# Reviewing a minibinder interface on a GNAT family acetyltransferase

The target is an acetyltransferase of the GNAT family, whose members typically transfer an acetyl group from acetyl-CoA to a substrate.

Target sequence, possibly one domain of the protein: MIPFRSQPPAPRLPEGYRTETEPPQPGELNDLLMACGESRRDEQRLALVLERSAWQLCVRDQQGGLVGFVRATSDQALNANLWDLSAWPRDPQQAAVLAVLVHGALSRLRRELSGCSISVAAPPEALSALQQHGFMVDPGGIRAMGLVLATTEGNRPGEPNQASMEGLEPPTFRTGI

Starting minibinder, 63 residues: DRERDEVFRLYREAIAANRARHGPDSPEARQARDEASSVLDRYGFTGMRADAAIEKLRAILAR

This is the structural model for those sequences.
Amino acid sequence: MIPFRSQPPAPRLPEGYRTETEPPQPGELNDLLMACGESRRDEQRLALVLERSAWQLCVRDQQGGLVGFVRATSDQALNANLWDLSAWPRDPQQAAVLAVLVHGALSRLRRELSGCSISVAAPPEALSALQQHGFMVDPGGIRAMGLVLATTEGNRPGEPNQASMEGLEPPTFRTGI
Amino acid sequence: DRERDEVFRLYREAIAANRARHGPDSPEARQARDEASSVLDRYGFTGMRADAAIEKLRAILAR
């Protein structure tokens, strides 16, 4: 028996939308995340992120476009983190996509890591779906905090300092890079 | 902000139209995807203006 708040009913997607567990191409993930407001990431690093994540869950629209994504990292014993939870902005189905991603991720974690502690850097549009599954903001007074480190590469002679590096942006907190 | 939303709307539309027109596994659909993603790279990394990105994405949509 599933306790209250452990797993709401599976949400519905519109016909033609589908979920899949195969990792997306790094470029198409980069495009989705940029649409969501993230800076574009180095594609080689993003490929490593996909390879090293424990798993991913994607949602694709009727035309096969990537419209939703989440990935998990885990010590495979006590903890899992959800990263890059996202759905295409302005999509009429954005809320349904996020609900499907959250439901699918938690269904998998309940099967594979019963009793694990789960954390997520939650985009605002996903709060409703996450809270329906029992996520709490700052449980027990513990605060999630983020910092994006500047690159450690020193300035070349005549170059601006790291705060003005041309053509590059540091990874955001939401990406885990 | 409004122009940025248009860039991403056209990105999706260009890819979807080429998949519908040529088939999802066609070389033409793959090329449209790659070119649209390249436009986003330049828009995000090189500071390409939104109006230039819109023009390029409309060209991809029209194939």

The target site has a nonpolar centre formed by Met34, Ala35, Trp88 and Pro89. Charged residues surround it, including Asp31 on a helix and Arg40, Asp61, Arg90 and Asp91 in loops. The binder's first helix lies mainly against the Trp88 loop, while its second faces target Asp31, Met34 and Arg40.

All structures and binding effects here are computed, so they are presumably reasonable estimates but are not measurements. Each variant is built on and compared with the current lead, initially the starting design, and its edits carry forward only if it takes over that role.

## The nonpolar centre

The first variant combines R2D, F8L, Y11I and D41Y and is predicted to bind more tightly. Binder Phe8 lies against target Met34, Ala35 and Trp88, whereas Leu8 meets Ala35 and Pro89. Binder Ile11 keeps the contact with target Trp88 but lacks the tyrosine's hydrogen bond to Asp31. Binder Tyr41 gives up a salt bridge to target Arg40 and rests on Arg40 and Met34, while position 2 makes no lasting contact in either form.

The pose shifts, bringing binder Leu40 onto target Met34 and Ala35. Smaller side chains at 8 and 11 may let the helices settle differently, though no edit is isolated. All four carry forward in the current lead.

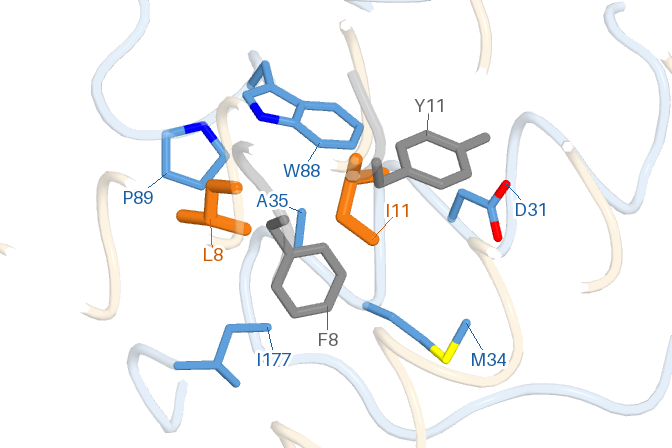
F8L and Y11I near target Asp31, Met34, Ala35, Trp88 and Pro89, with old side chains gray, new ones orange and target residues blue. Throughout, dashed lines are the polar contacts of just the one model drawn; the discussion ignores those that don't recur across predictions.

Combining L8N, I11V and R12Y gives a large predicted loss. The variant cannot be placed reliably, so any explanation rests on the old contacts. Binder Asn8 would put a polar amide against target Ala35 and Pro89, and Val11 offers less surface to target Trp88. Tyrosine cannot reproduce the salt bridges from binder Arg12 to target Asp61 and Asp91.

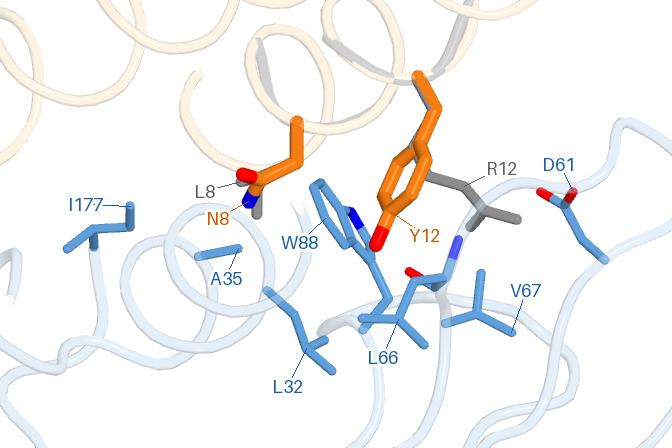
R12Y and L8N, overlaid on the earlier pose, near target Ala35, Asp61, Val67 and Trp88.

## The acidic residues Asp31, Asp61 and Asp91

With R12M and R33K, the binder is predicted to bind much more weakly, and its placement is uncertain. Binder Arg33 only grazes target Gly27, Glu28 and Asp31, and lysine preserves its charge. The likelier cause is binder Met12, which has a long side chain but no charge to pair with target Asp61 and Asp91.

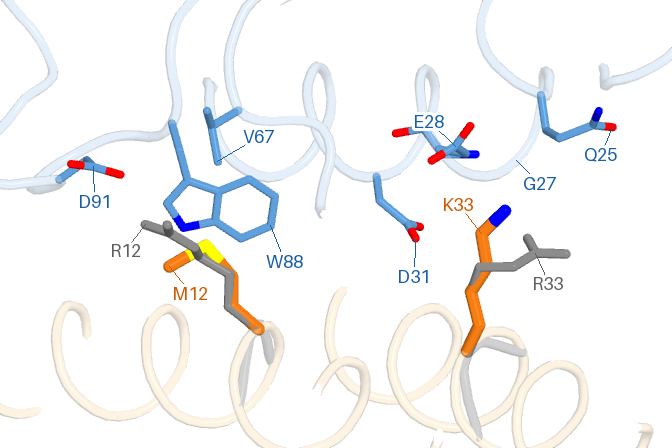
R12M and R33K, overlaid on the earlier pose, near target Glu28, Asp31, Trp88 and Asp91.

The set D5E, R12E, S37Q and L40M brings a predicted loss. The binder adopts a different pose, in which positions 5 and 12 lose their salt bridges. Binder Ser37's hydrogen bond to target Asp31 and binder Leu40's central packing give way to glancing contacts with target Val137, Leu168 and Glu169. Repulsion between binder Glu12 and the target aspartates plausibly disfavors the old pose.

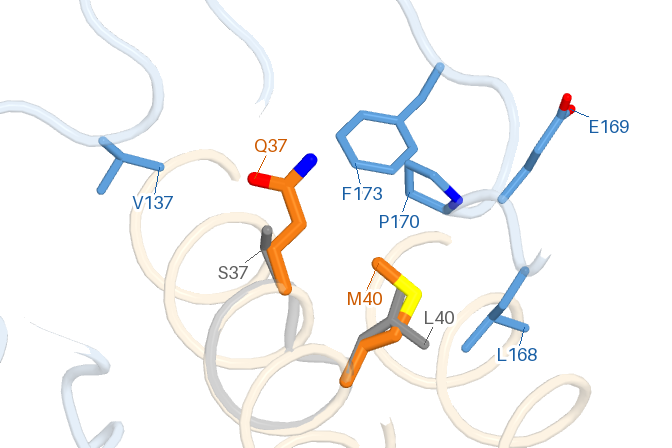
L40M and S37Q near target Val137, Leu168 and Glu169, with the old binder overlaid on the new pose.

R4K with S37D is expected to weaken binding greatly, and no dependable pose emerges. Binder Lys4 retains the positive charge that sits near target Arg90 in the current lead. Binder Asp37 replaces a hydroxyl that hydrogen-bonds to target Asp31 with a carboxylate, which would probably repel it.

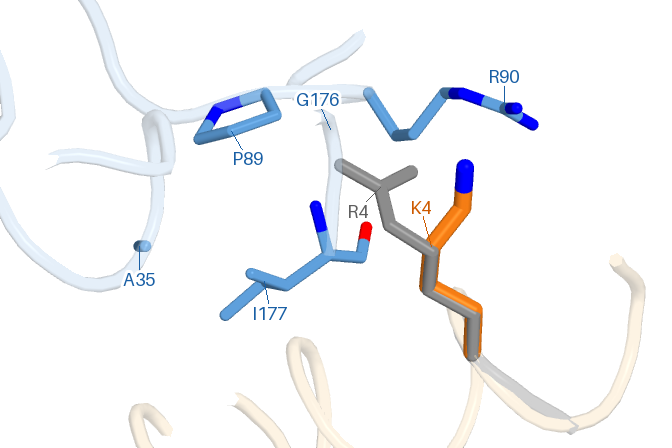
R4K, overlaid on the earlier pose, near target Ala35, Pro89 and Arg90.

Pairing R19Q with S37Q produces a large predicted loss. Binder position 19 loses its hydrogen bond to the backbone of target Gly64. In a different pose, binder Gln37 is away from target Asp31 and merely brushes Thr172, Thr175 and Gly176. Glutamine can donate hydrogen bonds, but it may be too long for the space serine occupies.

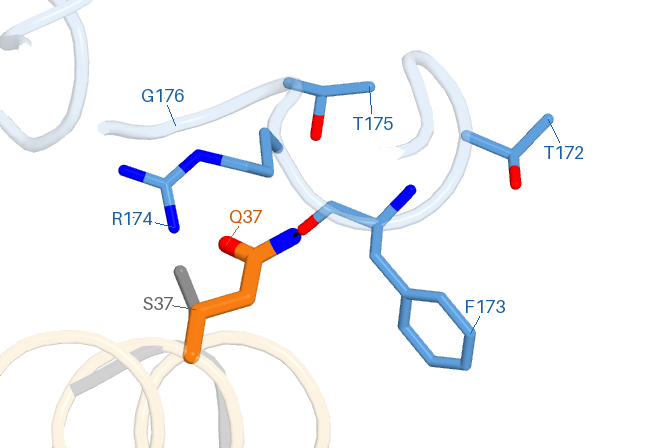
S37Q near target Thr172, Thr175 and Gly176, with the old binder overlaid on the new pose.

## The loop from Trp88 to Asp91

The variant carrying D5Y and R12K is predicted to bind more tightly and becomes the current lead. Binder Tyr5 trades a salt bridge with target Arg90 for packing across Pro89 and Arg90, surfaces that suit an aromatic ring. Binder Asp2 takes over the salt bridge, and binder Arg4 gains a hydrogen bond to the backbone of target Ala35. Binder Lys12 holds target Trp88 and Asp91 but loses Asp61, which suggests that the benefit arises around position 5.

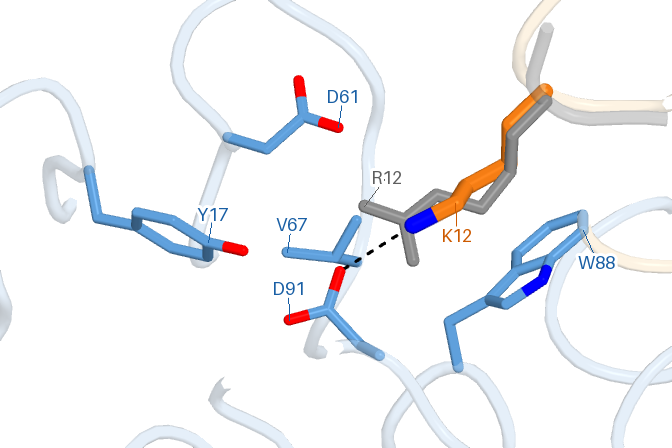
R12K beside target Asp61, Trp88 and Asp91.

Together, Y5E, K12R and Y41F give a predicted loss. Binder Arg12 regains target Asp61, and binder Phe41 keeps the tyrosine's packing partners. Binder Glu5 pairs with target Arg90 but leaves Pro89 behind. As the pose shifts, that arginine loses binder Asp2 and again lies near the like charge of binder Arg4. These changes may outweigh the new salt bridges.

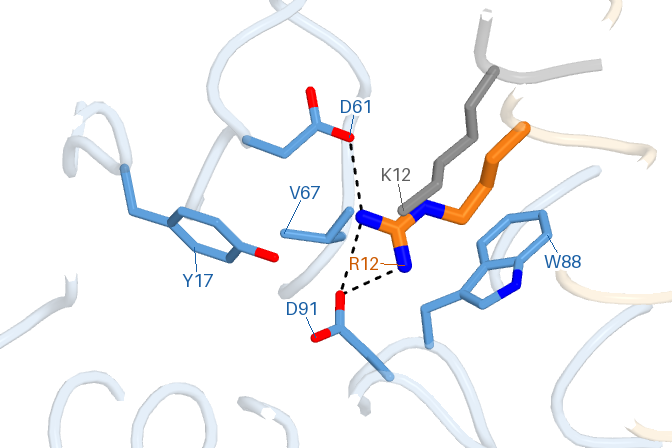
K12R beside target Tyr17, Asp61, Trp88 and Asp91.

K12R with Y41D leaves predicted binding about the same, so the current lead stays. Binder Arg12 adds a salt bridge to target Asp61, and binder Asp41 adds one to target Arg40 while still touching Met34. Exposed charge pairs often barely repay the cost of shedding water, which may be the case here.

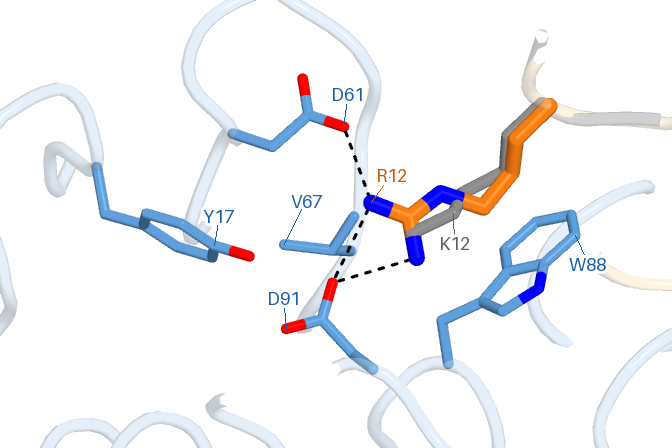
K12R with target Asp61, Val67, Trp88 and Asp91.

## Met34, the Arg40 loop and their surroundings

A variant with Y5W, L8M, S37Y and F45N is predicted to bind far more weakly and has no trustworthy pose. In the current lead, binder Phe45 covers target Met34, Glu38 and Ser39, a surface that the small, polar asparagine would struggle to span. Binder Tyr37 may crowd target Asp31, while the edits at 5 and 8 reshape the side chains facing target Pro89. Any of these could contribute.

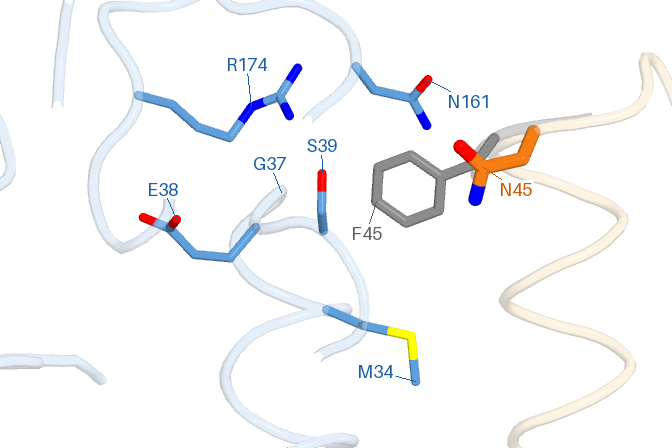
F45N, overlaid on the earlier pose, near target Met34, Gly37, Glu38 and Ser39.

Y5A plus Y41D leads to a large predicted loss, again with uncertain placement. Binder Ala5 removes the ring lying on target Pro89 and Arg90, and binder Asp41 removes the one on target Met34 and Arg40. Since Asp41 is tolerated in a binder with Tyr5 and Arg12, the trouble may be losing both rings while position 12 is lysine.

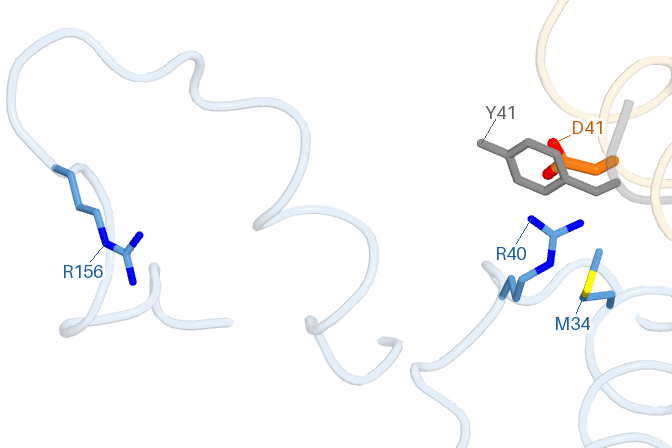
Y41D beside target Met34 and Arg40.

Introducing K12R, Y41D and T46R yields a predicted gain, and all three enter the current lead. Binder Arg12 bridges to both target Asp61 and Asp91, and binder Asp41 pairs with target Arg40, although binder Leu8 loses a backbone hydrogen bond to target Trp88.

Only T46R separates this variant from the earlier K12R and Y41D pair, so it appears to make the difference. The contacts do not explain why, since neither residue at 46 touches the target consistently. An effect on helix stability or long-range electrostatics is possible.

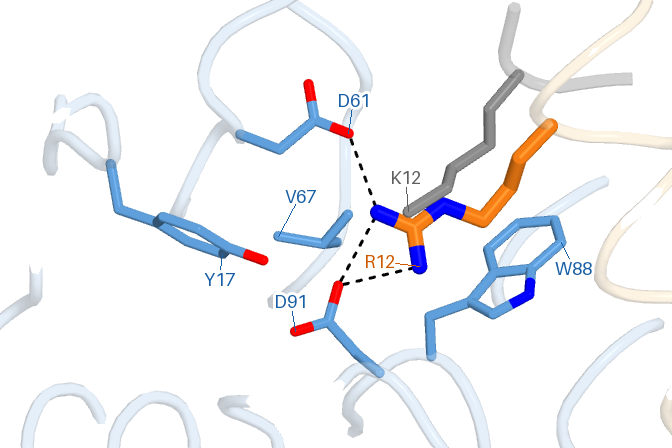
K12R among target Tyr17, Asp61, Val67, Trp88 and Asp91.

For S37N with R46T, the prediction is much weaker binding, with no reliable pose. Reverting position 46 alone would recreate the variant that matches the previous lead, so binder Asn37 probably adds to the damage. Its amide may not reproduce the geometry of serine's hydrogen bond to target Asp31.

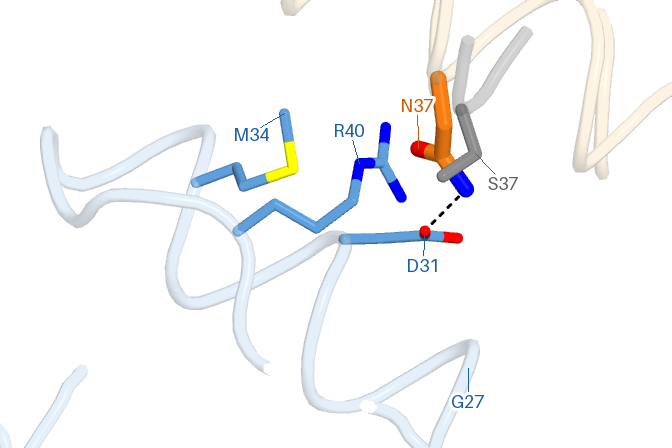
S37N near target Asp31, Met34 and Arg40.

D41E and F45Y together cause a large predicted loss. Binder Glu41 keeps the aspartate's contacts, including the salt bridge to target Arg40. Binder Tyr45, however, touches only target Ser39, where phenylalanine also reaches Met34, Gly37 and Glu38. Binder Tyr5 also slips off target Pro89. The added hydroxyl at 45 may keep the ring from seating against the loop.

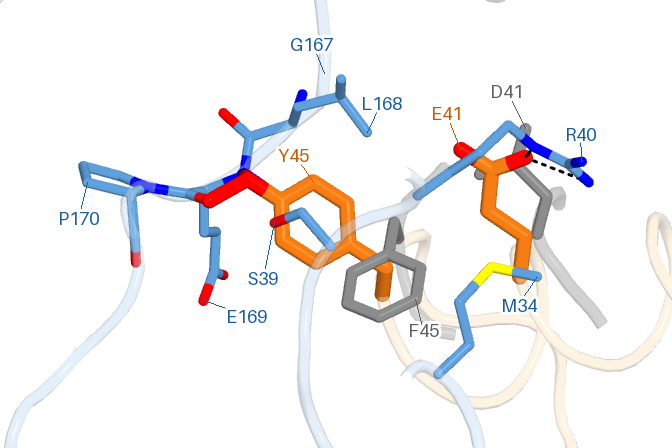
F45Y and D41E near target Met34, Ser39 and Arg40.

The Y5E and D41F variant is predicted to bind far more weakly. Binder Phe41 still lies on target Met34 and Arg40 but cannot form a salt bridge. Binder Glu5 gains one with target Arg90 while losing Pro89, and the shifted pose breaks the hydrogen bond from binder Arg4 to target Ala35. Packing and charge pairing do not seem interchangeable between these two positions.

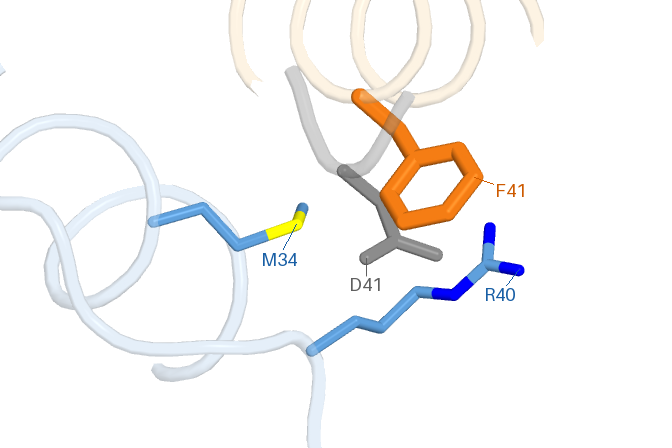
D41F beside target Met34 and Arg40.

With D41A and F45W, the result is a predicted loss. Binder Ala41 retains target Met34 but no longer reaches Arg40. Binder Trp45 touches target Glu38 and Ser39 but loses Met34 and Gly37. The larger ring covers less of the site, suggesting that shape matters more than bulk here.

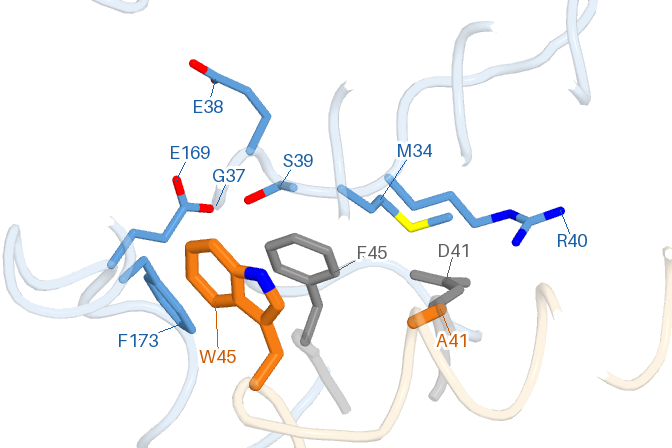
F45W and D41A near target Met34, Gly37, Glu38, Ser39 and Arg40.

## Arg90 and the face of the first helix

R4V with Y5A is predicted to bind more tightly, making this variant the current lead. Binder Val4 gives up the hydrogen bond to target Ala35, binder Ala5 gives up target Pro89, and both rest against target Arg90. The pose shifts so that binder Asp1 forms a salt bridge with that arginine. Binder Leu8 also reaches it and recovers its backbone hydrogen bond to target Trp88.

Small, uncharged side chains may let the helix approach this loop more closely. The earlier predicted loss involving Y5A occurs in a binder with Arg4, Lys12 and Thr46, so the value of alanine seems to depend on context.

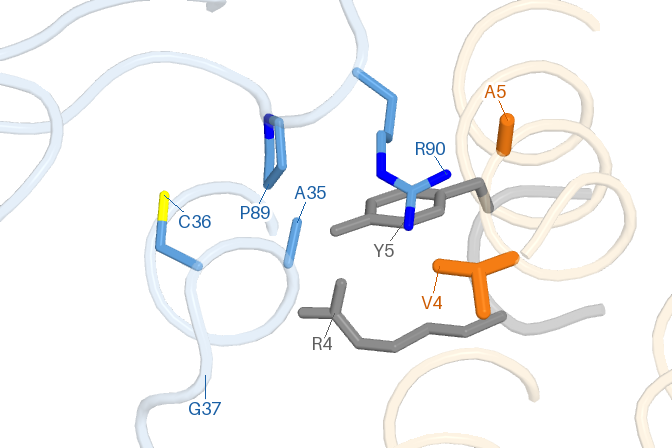
R4V and Y5A near target Ala35, Pro89 and Arg90.

Applying R12M and D41F brings a large predicted loss. Binder Met12 keeps none of arginine's contacts with target Asp61, Trp88 and Asp91. In a different pose, binder Phe41 sits on target Ala121, away from Met34 and Arg40. Removing charge pairs from both helices probably leaves too little to hold the original orientation.

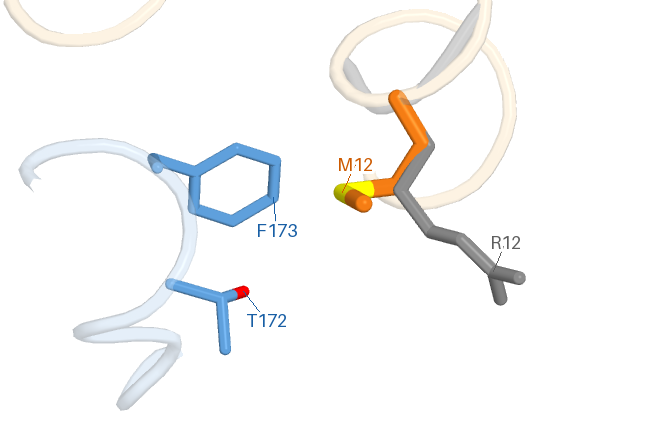
R12M near target Thr172 and Phe173, with the old binder overlaid on the new pose.

The combination of L8I, A16Q and D41F is predicted to bind much more weakly. Binder Ile8 leaves target Ala35 and the Trp88 loop for Leu168. Binder Gln16 loses alanine's contact with target Gln63, and binder Phe41 moves to target Ala121 and Phe173. Isoleucine branches closer to the backbone and may fit less well than leucine, but the missing salt bridge at 41 could matter as much.

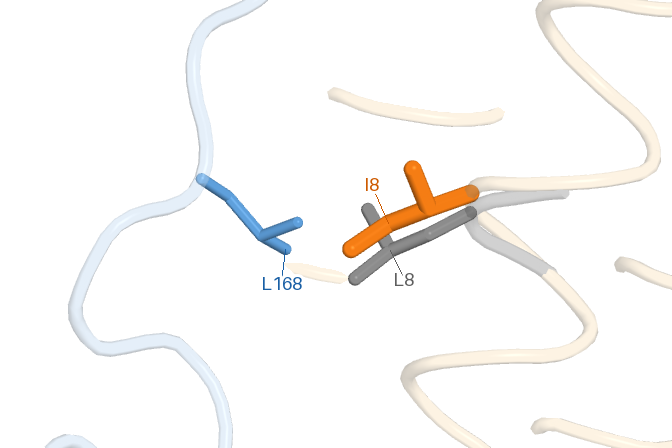
L8I near target Leu168, with the old binder overlaid on the new pose.

## The whole interface

The best design is the lead established by R4V and Y5A, and it is predicted to bind far more tightly than the starting design. Its interface is modelled with confidence, and its net edits are R2D, R4V, D5A, F8L, Y11I and T46R.

Final binder sequence: DDEVAEVLRLIREAIAANRARHGPDSPEARQARDEASSVLDRYGFRGMRADAAIEKLRAILAR

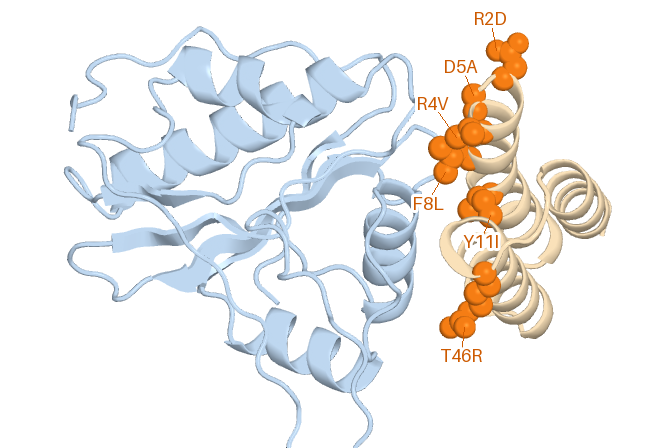
The final complex, with the target pale blue, the binder pale orange and side chains that differ from the start as orange spheres.

The predictions favor compact nonpolar packing flanked by matched charges, although grouped edits make each preference an inference. On the binder's first helix, they favor Leu8 against target Ala35 and the Trp88 loop, with binder Ile11 alongside. Position 12 needs a positive side chain: lysine reaches target Asp91, and arginine also reaches Asp61. Target Arg90 is best served by small residues at binder positions 4 and 5 together, with an acidic residue near the binder's N terminus.

On the second helix, the predictions favor Ser37 for hydrogen bonding to target Asp31, Leu40 for packing over target Met34 and Ala35, and Phe45 for covering target Met34 and the adjacent loop. Binder Asp41 pairs with target Arg40, though tyrosine is also accommodated there, and binder Arg46 appears helpful without steady contact.

The binder changes to avoid are those seen only in predicted losses: a neutral or acidic residue at 12, any tested replacement of Leu8, Ser37 or Phe45, glutamate at 5, and phenylalanine at 41.